Reshaping a minibinder against a Bacteriovorax M15B peptidase domain

Our target is a peptidase M15B domain-containing protein from an unclassified Bacteriovorax, possibly just one domain of it.

Target sequence: MTLNELTGRTTDHLIFEENTNRYFHKDIYQDYLRLKSEALQQGIELYVLSSFRSFENQLTIWNKKARGERTLLDDDGNALRYADMSPNEVLFSILRWSALPGASRHHWGTDIDFVDKKTWPEGYDVQLIPSEFNEGGHFSKFRNWFDHSIDNNNGFGFFRPYQRDLQGVAPEMWHLSHKDISAKLLSAYSMDLFRAHLQALDPSQIELHSEIVNNQEEIYNRFVINIS

The site spans strand residues such as F16, N21 and Y23, a loop around S54, and a helical stretch that includes E56, N57 and K64. Facing it is an 81-residue minibinder.

Starting binder: QLNLSPAELDAARDFAEYLQENGASPSAQERARRRMREQLADDPESASKVSKLPSLFFGYDGDDDDGDGSVDALRRLLRDQ

The predicted pose of the binder on its target:
């Protein structure tokens, strides 16, 4: 895997699914189809909210958050007041819930945000927050099915990289990843590769560039490689 | 850098303009994609190549994303061609 593939700057590692207009890593695609089929047998219609995200797409999301154009969240998921925040506070509040551009597992095409279409209420705006997947939430059936599948079927080759709160990216019950392929890609994502990625960034195109560079070791250790 | 033919570039620019004028909701994106495929219907290789371009900018289907940043990013890319 090249730097460009790992940072979401190419689609050479991906297959395009025409009926959803989504990309997936070519080596996980058959296992993804199997996962959907297994879920459907249990009455769960898996719907992909996000799969591959390009560097450009993640950069757009990052810059909107860094400029305060999107609500920032504290560690508990409560809204913060952007006007009260230092640049470093902004940086780490974003990283709690979103990846740095070029360091997202979604760039690999192995990681998918799922909801259950059968339990998605008509007109409901999905937020991808924990309450939607906890007891009483719209997607609790999906969460419980996958929890059971981890214990009994090896997750059909999938797992949650953000299963537990390890003081990195917050827990995400919607986020499933292909176990074997994503492990290979994570092992290729060395600190040296991360530094090379940061050196290639255009400071005029990414908000908080100096804060990112100044905190690069903490960002790598807490938010890039820190998975459950 | 995309190496698009003039017809491919026209179709991509028309896609972006449509979303700028009509919003970038999931249904608007689907309509824009259909228009783009029809514009290139006589050249399946071009249609396939260009149909993949929007997926580089619209990678999240949640209702919190109004798509305006993605439209702007796509327009910037196409301007530089």
């Amino acid at each position: 895997m090249t730097l460009n593939e790992l940072t979401g700057r190419t689609t050479d590692h991906l297959i395009f699914e025409e009926n959803t207009n989504r990309y997936f890593h070519k080596d996980i695609y058959q296992d993804y189809l199997r996962l959907k089929s297994e879920a459907l047998q249990q009455g769960i219609e898996l719907y992909v909210l996000s799969s591959f995200r390009s560097f450009e797409n993640q950069l757009t999301i990052w810059n909107k958050k860094a400029r305060g154009e999107r609500t920032l969240l504290d560690d508990d998921g409560n809204a913060l007041r952007y006007a009260d925040m230092s640049p470093n506070e902004v940086l780490f509040s974003i990283l709690r819930w979103s990846a740095l551009p070029g360091a997202s597992r979604h760039h690999w095409g192995t990681d998918i945000d799922f909801v259950d279409k059968k339990t998605w209420p008509e007109g409901y705006d999905v937020q991808l927050i924990p309450s939607e997947f906890n007891e009483g939430g719209h997607f609790s059936k999906f969460r419980n099915w996958f929890d059971h599948s981890i214990d009994n079927n090896n997750g059909f080759g999938f797992f949650r990289p953000y299963q537990r709160d390890l003081q990195g990216v917050a827990p995400e019950m919607w986020h499933l990843s292909h176990k074997d392929i994503s492990a290979k890609l994570l092992s290729a994502y060395s600190m040296d590769l991360f530094r090379a990625h940061l050196q290639a960034l255009d400071p005029s195109q990414i908000e908080l560039h100096s804060e990112i560079v100044n905190n690069q070791e903490e960002i790598y250790n807490r938010f890039v490689i820190n998975i459950s | 850098q995309l190496n698009l033919s003039p017809a491919e570039l026209d179709a991509a620019r028309d896609f972006a303009e449509y979303l700028q004028e009509n919003g970038a909701s999931p249904s608007a994106q689907e309509r824009a994609r259909r228009r783009m495929r029809e514009q290139l219907a006589d050249d399946p290789e071009s249609a396939s190549k260009v149909s993949k371009l929007p997926s580089l900018f619209f990678g999240y289907d949640g209702d919190d994303d109004d798509g305006d940043g993605s439209v702007d990013a796509l327009r910037r890319l196409l301007r530089d061609q």

The binder meets the site with its second, third and fourth helices and an aspartate-rich loop between the last two. Every structure and binding outcome here is computed rather than measured. Each step swaps one or two binder residues in the working design, meaning the best one so far.

1. We begin with S55E and D64S together, and the predicted interaction with the target is weakened. In the binder's third helix, S55 hydrogen-bonds to the backbone of target N21 and rests against target Y23. Glutamate keeps neither contact, and the binder shifts on the site. Loop position 64 only grazes the target as either residue. Position 55 is the likelier culprit, but the pair cannot be separated, and we keep neither.

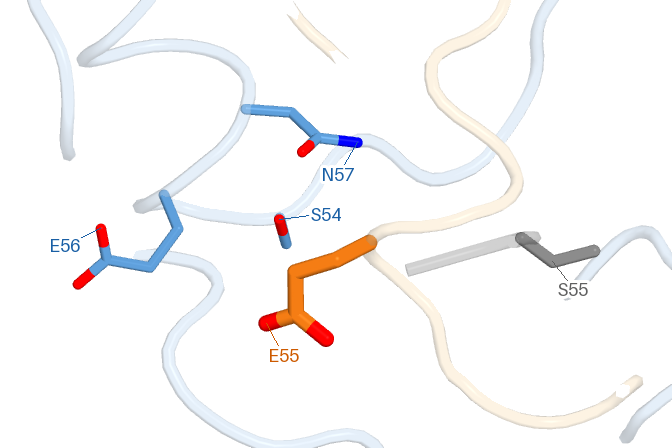
S55E near target S54, E56 and N57, with the old binder laid onto the new pose; in all close-ups the old side chain is gray, the new one orange and target residues blue. In every panel, a dashed line is a polar contact in that particular model; the text counts only contacts that most of the models share.

2. Next is R33F, in the second helix, and per the model it probably boosts affinity by a large margin. Arginine both hydrogen-bonds to target N21 and lies against it, while phenylalanine keeps only the packing. Nearby, binder P26 now meets target L49, and binder E30 hydrogen-bonds to target Y47. A flat ring may suit the asparagine's flat amide and seat the whole helix better. R33F enters the working design.

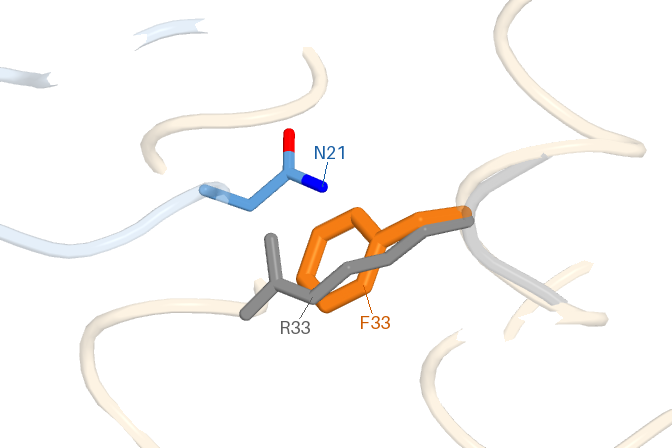
R33F beside target N21, with the old binder laid onto the new pose.

3. When introduced into the binder's loop, D61S has essentially no effect on predicted binding. As now modelled, D61 forms salt bridges with target R53 and K65, touches target I61 and hydrogen-bonds to target S98. Serine gives these up, while binder S70 finds a hydrogen bond to target N57. Those salt bridges may be worth less than they look. We stay with aspartate.

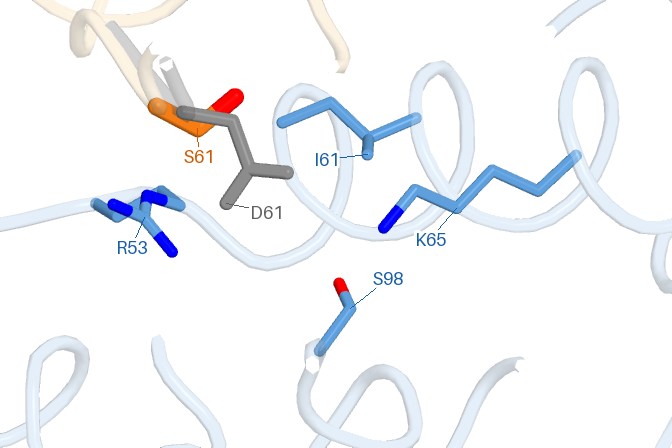
D61S among target R53, I61, K65 and S98.

4. Our model suggests that R37A severely hinders recognition of the target. From the second helix, R37 pairs with the charge of target E18 and hydrogen-bonds to both its backbone and target N21. Alanine can do none of this, and the model finds no reliable placement for the binder. The arginine looks like an anchor, and it stays.

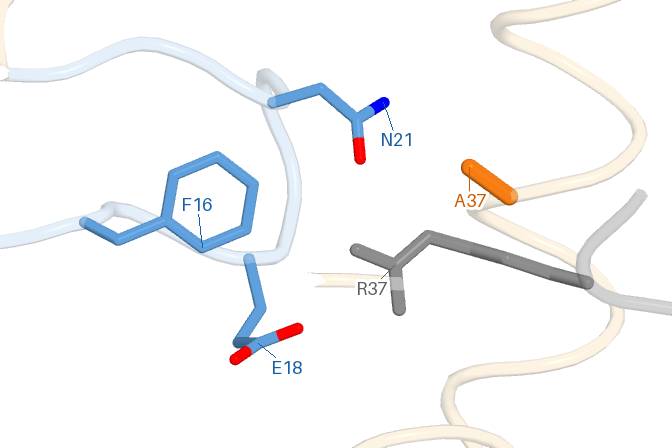
R37A near target F16, E18 and N21, with the variant laid onto the earlier design's pose.

5. The variant with D64R and G69Y is a worse predicted binder than the working design. In the loop, D64 brushes target R70, and arginine finds no lasting partner. In the fourth helix, tyrosine lies against target T60, K64 and R70, which glycine hardly reaches, but binder D68 loses its salt bridge to target K64. Either added bulk or positive charge beside a basic patch could be responsible. Both swaps are dropped.

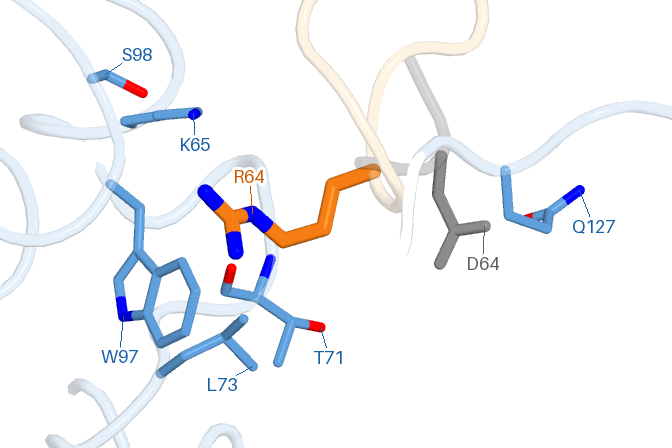
D64R with target K65, T71, L73, W97, S98 and Q127.

6. Grafting F33I onto the working design greatly loosens its predicted grip. Isoleucine still touches target N21, yet binder S51 loses target F16, binder L56 loses target Y23, and binder D61 loses its hydrogen bond to target S98. So being hydrophobic is apparently not enough at 33, and the ring's shape may matter for the surrounding fit. Phenylalanine remains.

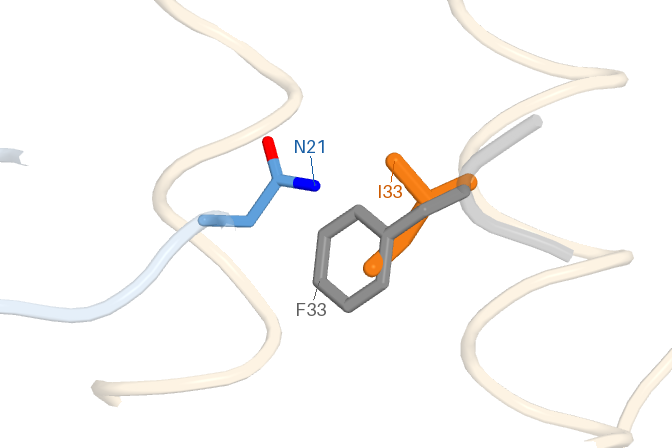
F33I beside target N21.

7. In the D65Q variant, the modelled interaction is preserved. This loop aspartate only skims target I61 and R70, whereas glutamine hydrogen-bonds to target Q127. Its neighbours trade partners: binder D64 gains a salt bridge to target R70, while binder D61 loses one to target K65. Gains and losses seem to cancel, and we leave the swap behind.

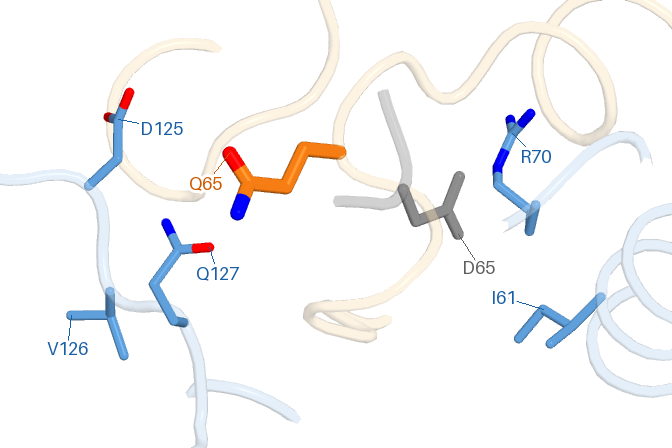
D65Q with target I61, R70, D125, V126 and Q127.

8. Now R37Y, which per the model probably lowers affinity sharply. The arginine's links to target E18 and N21 give way to a complex the model cannot place with confidence. Tyrosine is large and can hydrogen-bond, but it lacks positive charge. Taken with alanine, this suggests that the position needs arginine's charge and spread of hydrogen-bond donors. We keep R37.

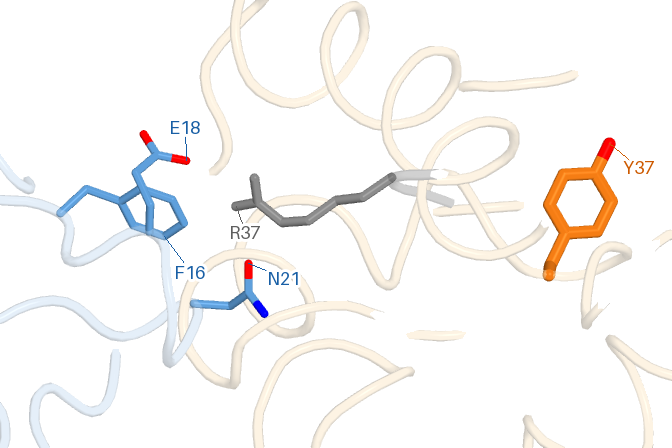
R37Y near target F16, E18 and N21, with the variant laid onto the earlier design's pose.

9. Introducing L56N into the third helix badly impairs predicted binding. Leucine leans on the ring of target Y23, while its backbone hydrogen-bonds to target S54. With asparagine, no dependable binding arrangement emerges. A shorter, polar side chain presumably cannot replace that nonpolar surface, and it may also support the helix less well. Leucine stays.

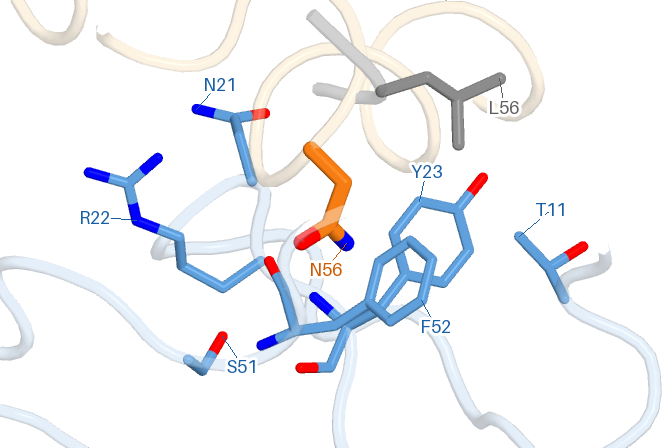
L56N near target T11, N21, R22, Y23 and F52, with the variant laid onto the earlier design's pose.

10. Our model suggests that Q29W does not affect recognition. This second-helix glutamine sits at the fringe, just grazing target R22, and tryptophan makes no consistent contact. Elsewhere, binder F58 gains target R22, while binder D68 loses its salt bridges. A big ring seems to add little without a surface to meet, and the working design is unchanged.

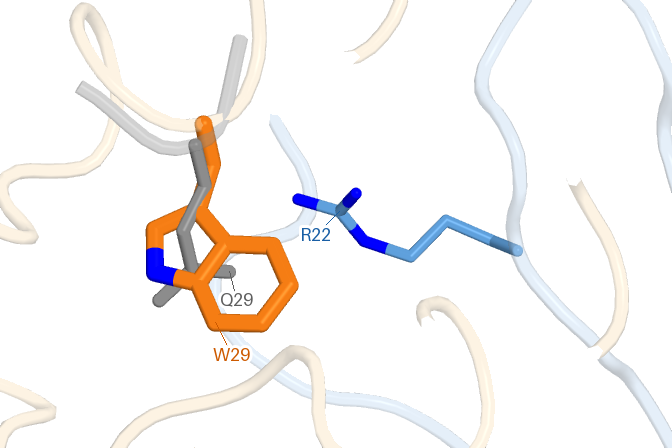
Q29W near target R22.

11. With Y60F and D68S together, we get a better predicted binder than the working design. Without its hydroxyl, the loop's ring keeps target L49 and extends to target V126 and L128, and the backbone hydrogen bond to target R53 survives. In the fourth helix, serine replaces salt bridges to target K64 and R70 with a hydrogen bond to that lysine. A fully nonpolar ring plausibly suits this greasy patch, though neither swap can be credited alone. Both go forward.

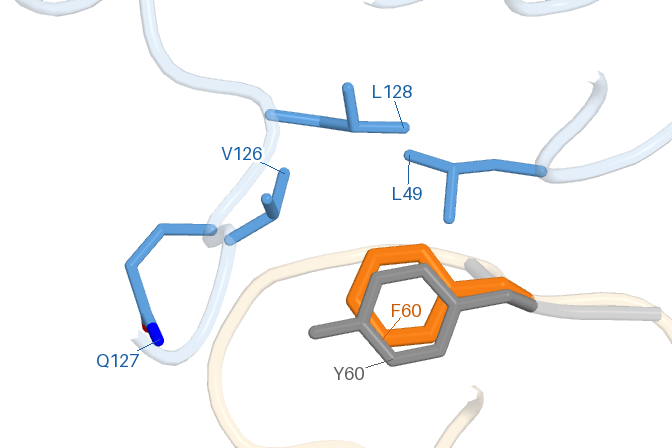
Y60F with target L49, V126, Q127 and L128.

12. Adding S48K to the third helix leaves the predicted grip unchanged. Serine hydrogen-bonds to target E18, and lysine lies along that glutamate and forms a salt bridge. However, binder R37 loses its own salt bridge to the same residue. One positive partner seems simply to displace another, so we keep serine.

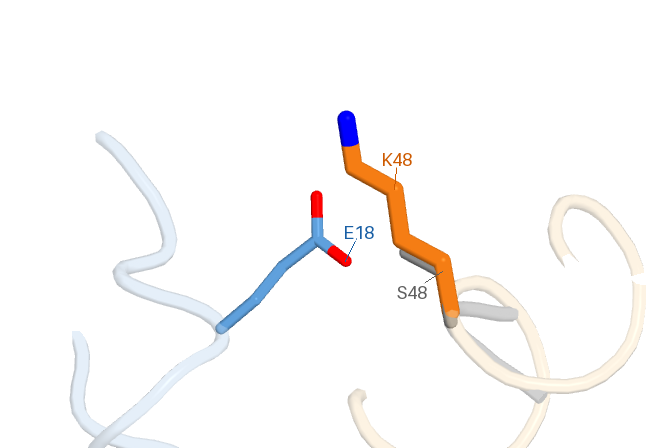
S48K beside target E18.

13. In the S51T variant, the computed interaction is weakened. Binder S51, also in the third helix, fits against target F16, while threonine makes only glancing contact with target F16, E18 and N21. The extra methyl group may be awkward in a close fit, or its branching may suit the helix poorly. S51 is retained.

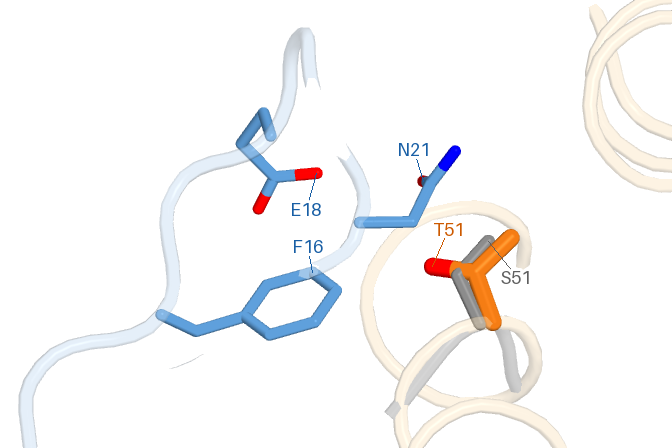
S51T with target F16, E18 and N21.

14. Per the model, K52R, one residue along, probably does not alter affinity. Both long side chains lie against target F16 and Y23. Arginine adds a salt bridge to target E18, and its backbone hydrogen-bonds to target Y23, but the binder's loop loses links to target R53 and Q127. Either basic residue appears to serve, and we continue with lysine.

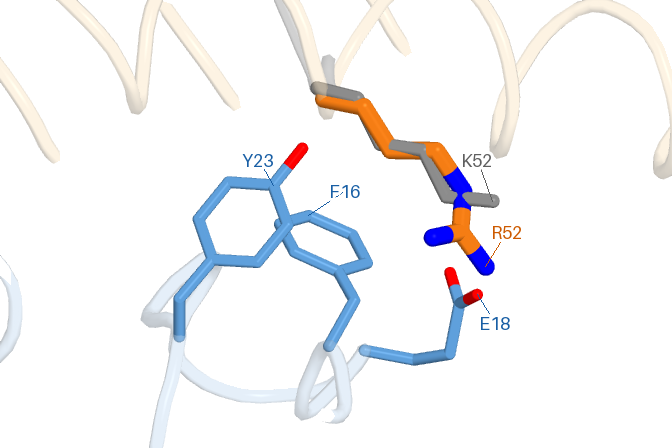
K52R with target F16, E18 and Y23.

15. Placed in the loop, G59D impairs predicted binding. Glycine's backbone hydrogen-bonds to target N57. Aspartate instead hydrogen-bonds to target S50 and pairs with target R53, which sounds attractive. But binder F57 also lets go of target N57, and binder D63 and D64 lose hydrogen bonds to target Q127 and T71. Glycine may permit a loop shape that a side chain disturbs, and it stays.

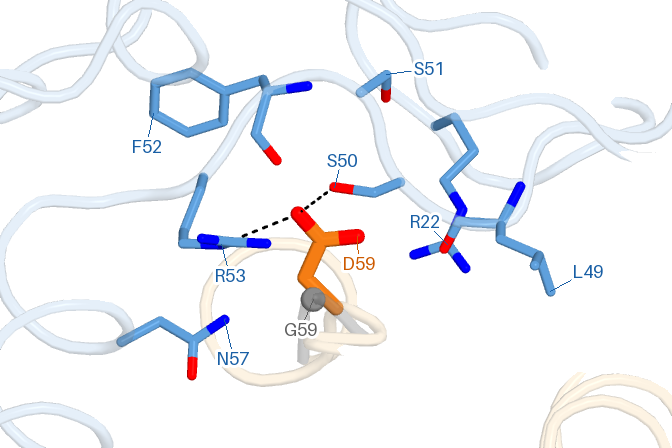
G59D with target R22, L49, S50, R53 and N57.

16. Our model suggests that S55R enhances recognition. Arginine keeps serine's hydrogen bond to the backbone of target N21 and its contact with target Y23, and also stretches along target R22. Binder K52 gains a backbone hydrogen bond to target Y23, though some loop contacts fade. The added packing apparently outweighs having two positive charges close together. S55R joins the working design.

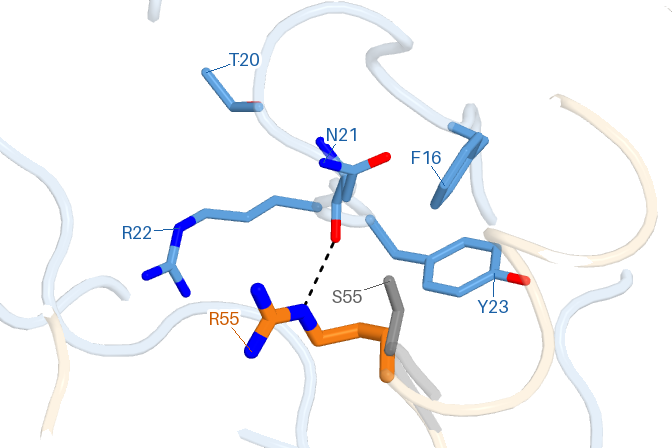
S55R with target F16, T20, N21, R22 and Y23.

17. The F60D variant is predicted to be a far worse binder than the working design. The ring's contacts with target L49 and L128 dwindle to a faint touch on target L49, S50 and N57. Next door, binder D61 loses target I61, K65 and R70. A small charged group seems ill-suited to the leucine patch, and the ring may also steady the loop. We keep F60.

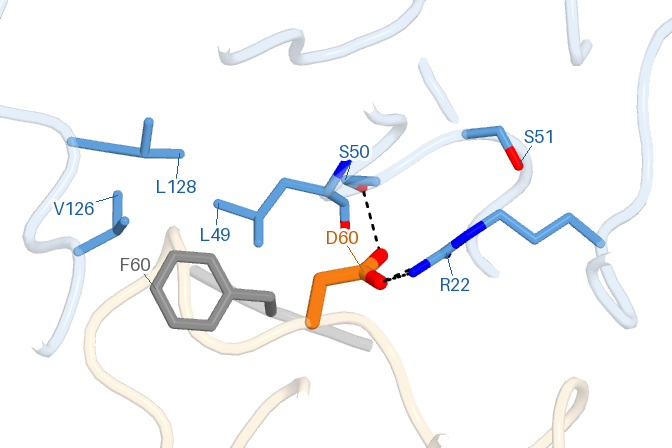
F60D with target R22, L49, S50, V126 and L128.

18. Grafting on L56H loosens the predicted grip. Histidine retains the backbone hydrogen bond to target S54 and adds side-chain contact with it. The loop regains some hydrogen bonds, while binder K52 loses its own to target Y23. These contacts do not clearly explain the decline, although both polar replacements at 56 fare worse than leucine. The swap is dropped.

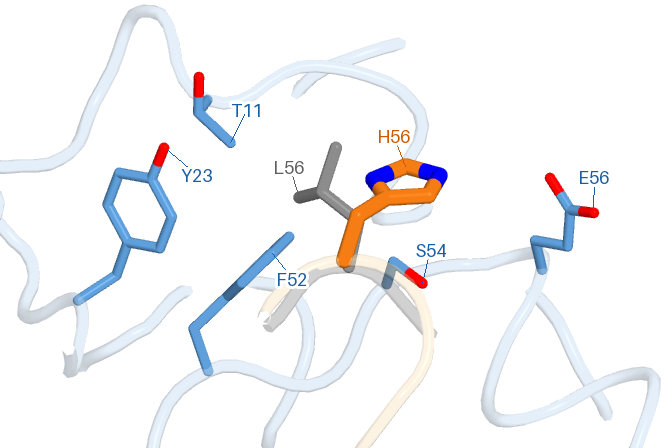
L56H with target T11, Y23, F52, S54 and E56.

The best design overall is therefore the one from step 16, carrying R33F, S55R, Y60F and D68S. It is predicted to bind far better than the starting design, with a confidently modelled interface.

Final binder: QLNLSPAELDAARDFAEYLQENGASPSAQERAFRRMREQLADDPESASKVSKLPRLFFGFDGDDDDGSGSVDALRRLLRDQ

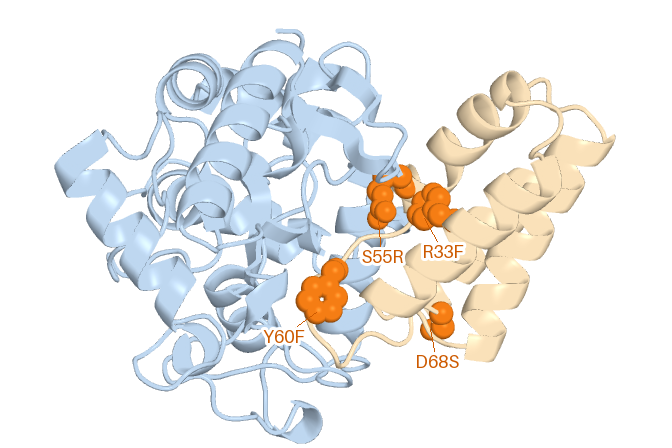
The final complex, with the target pale blue, the binder pale orange and the side chains that differ from the start as orange spheres.

So what does this target want? At its strand residues and the adjoining E18, the predictions favor an aromatic ring at binder position 33 against target N21, and arginine at 37 reaching target E18 and N21. Along the third helix, they favor a small serine at 51 against target F16, lysine or arginine at 52, arginine at 55 beside target R22 and Y23, and nonpolar leucine at 56. In the loop, they favor glycine at 59 and a ring at 60 against target L49 and L128, with the best design pairing phenylalanine there with serine at 68.

The predictions argue against replacing R37, putting branched residues at 33 or 51, making 56 polar, or placing aspartate at 59 or 60. Positions 29, 48, 61 and 65 tolerate the swaps tried, without predicted gain. And a new salt bridge is no guarantee here, since it often arrives at the cost of an existing contact.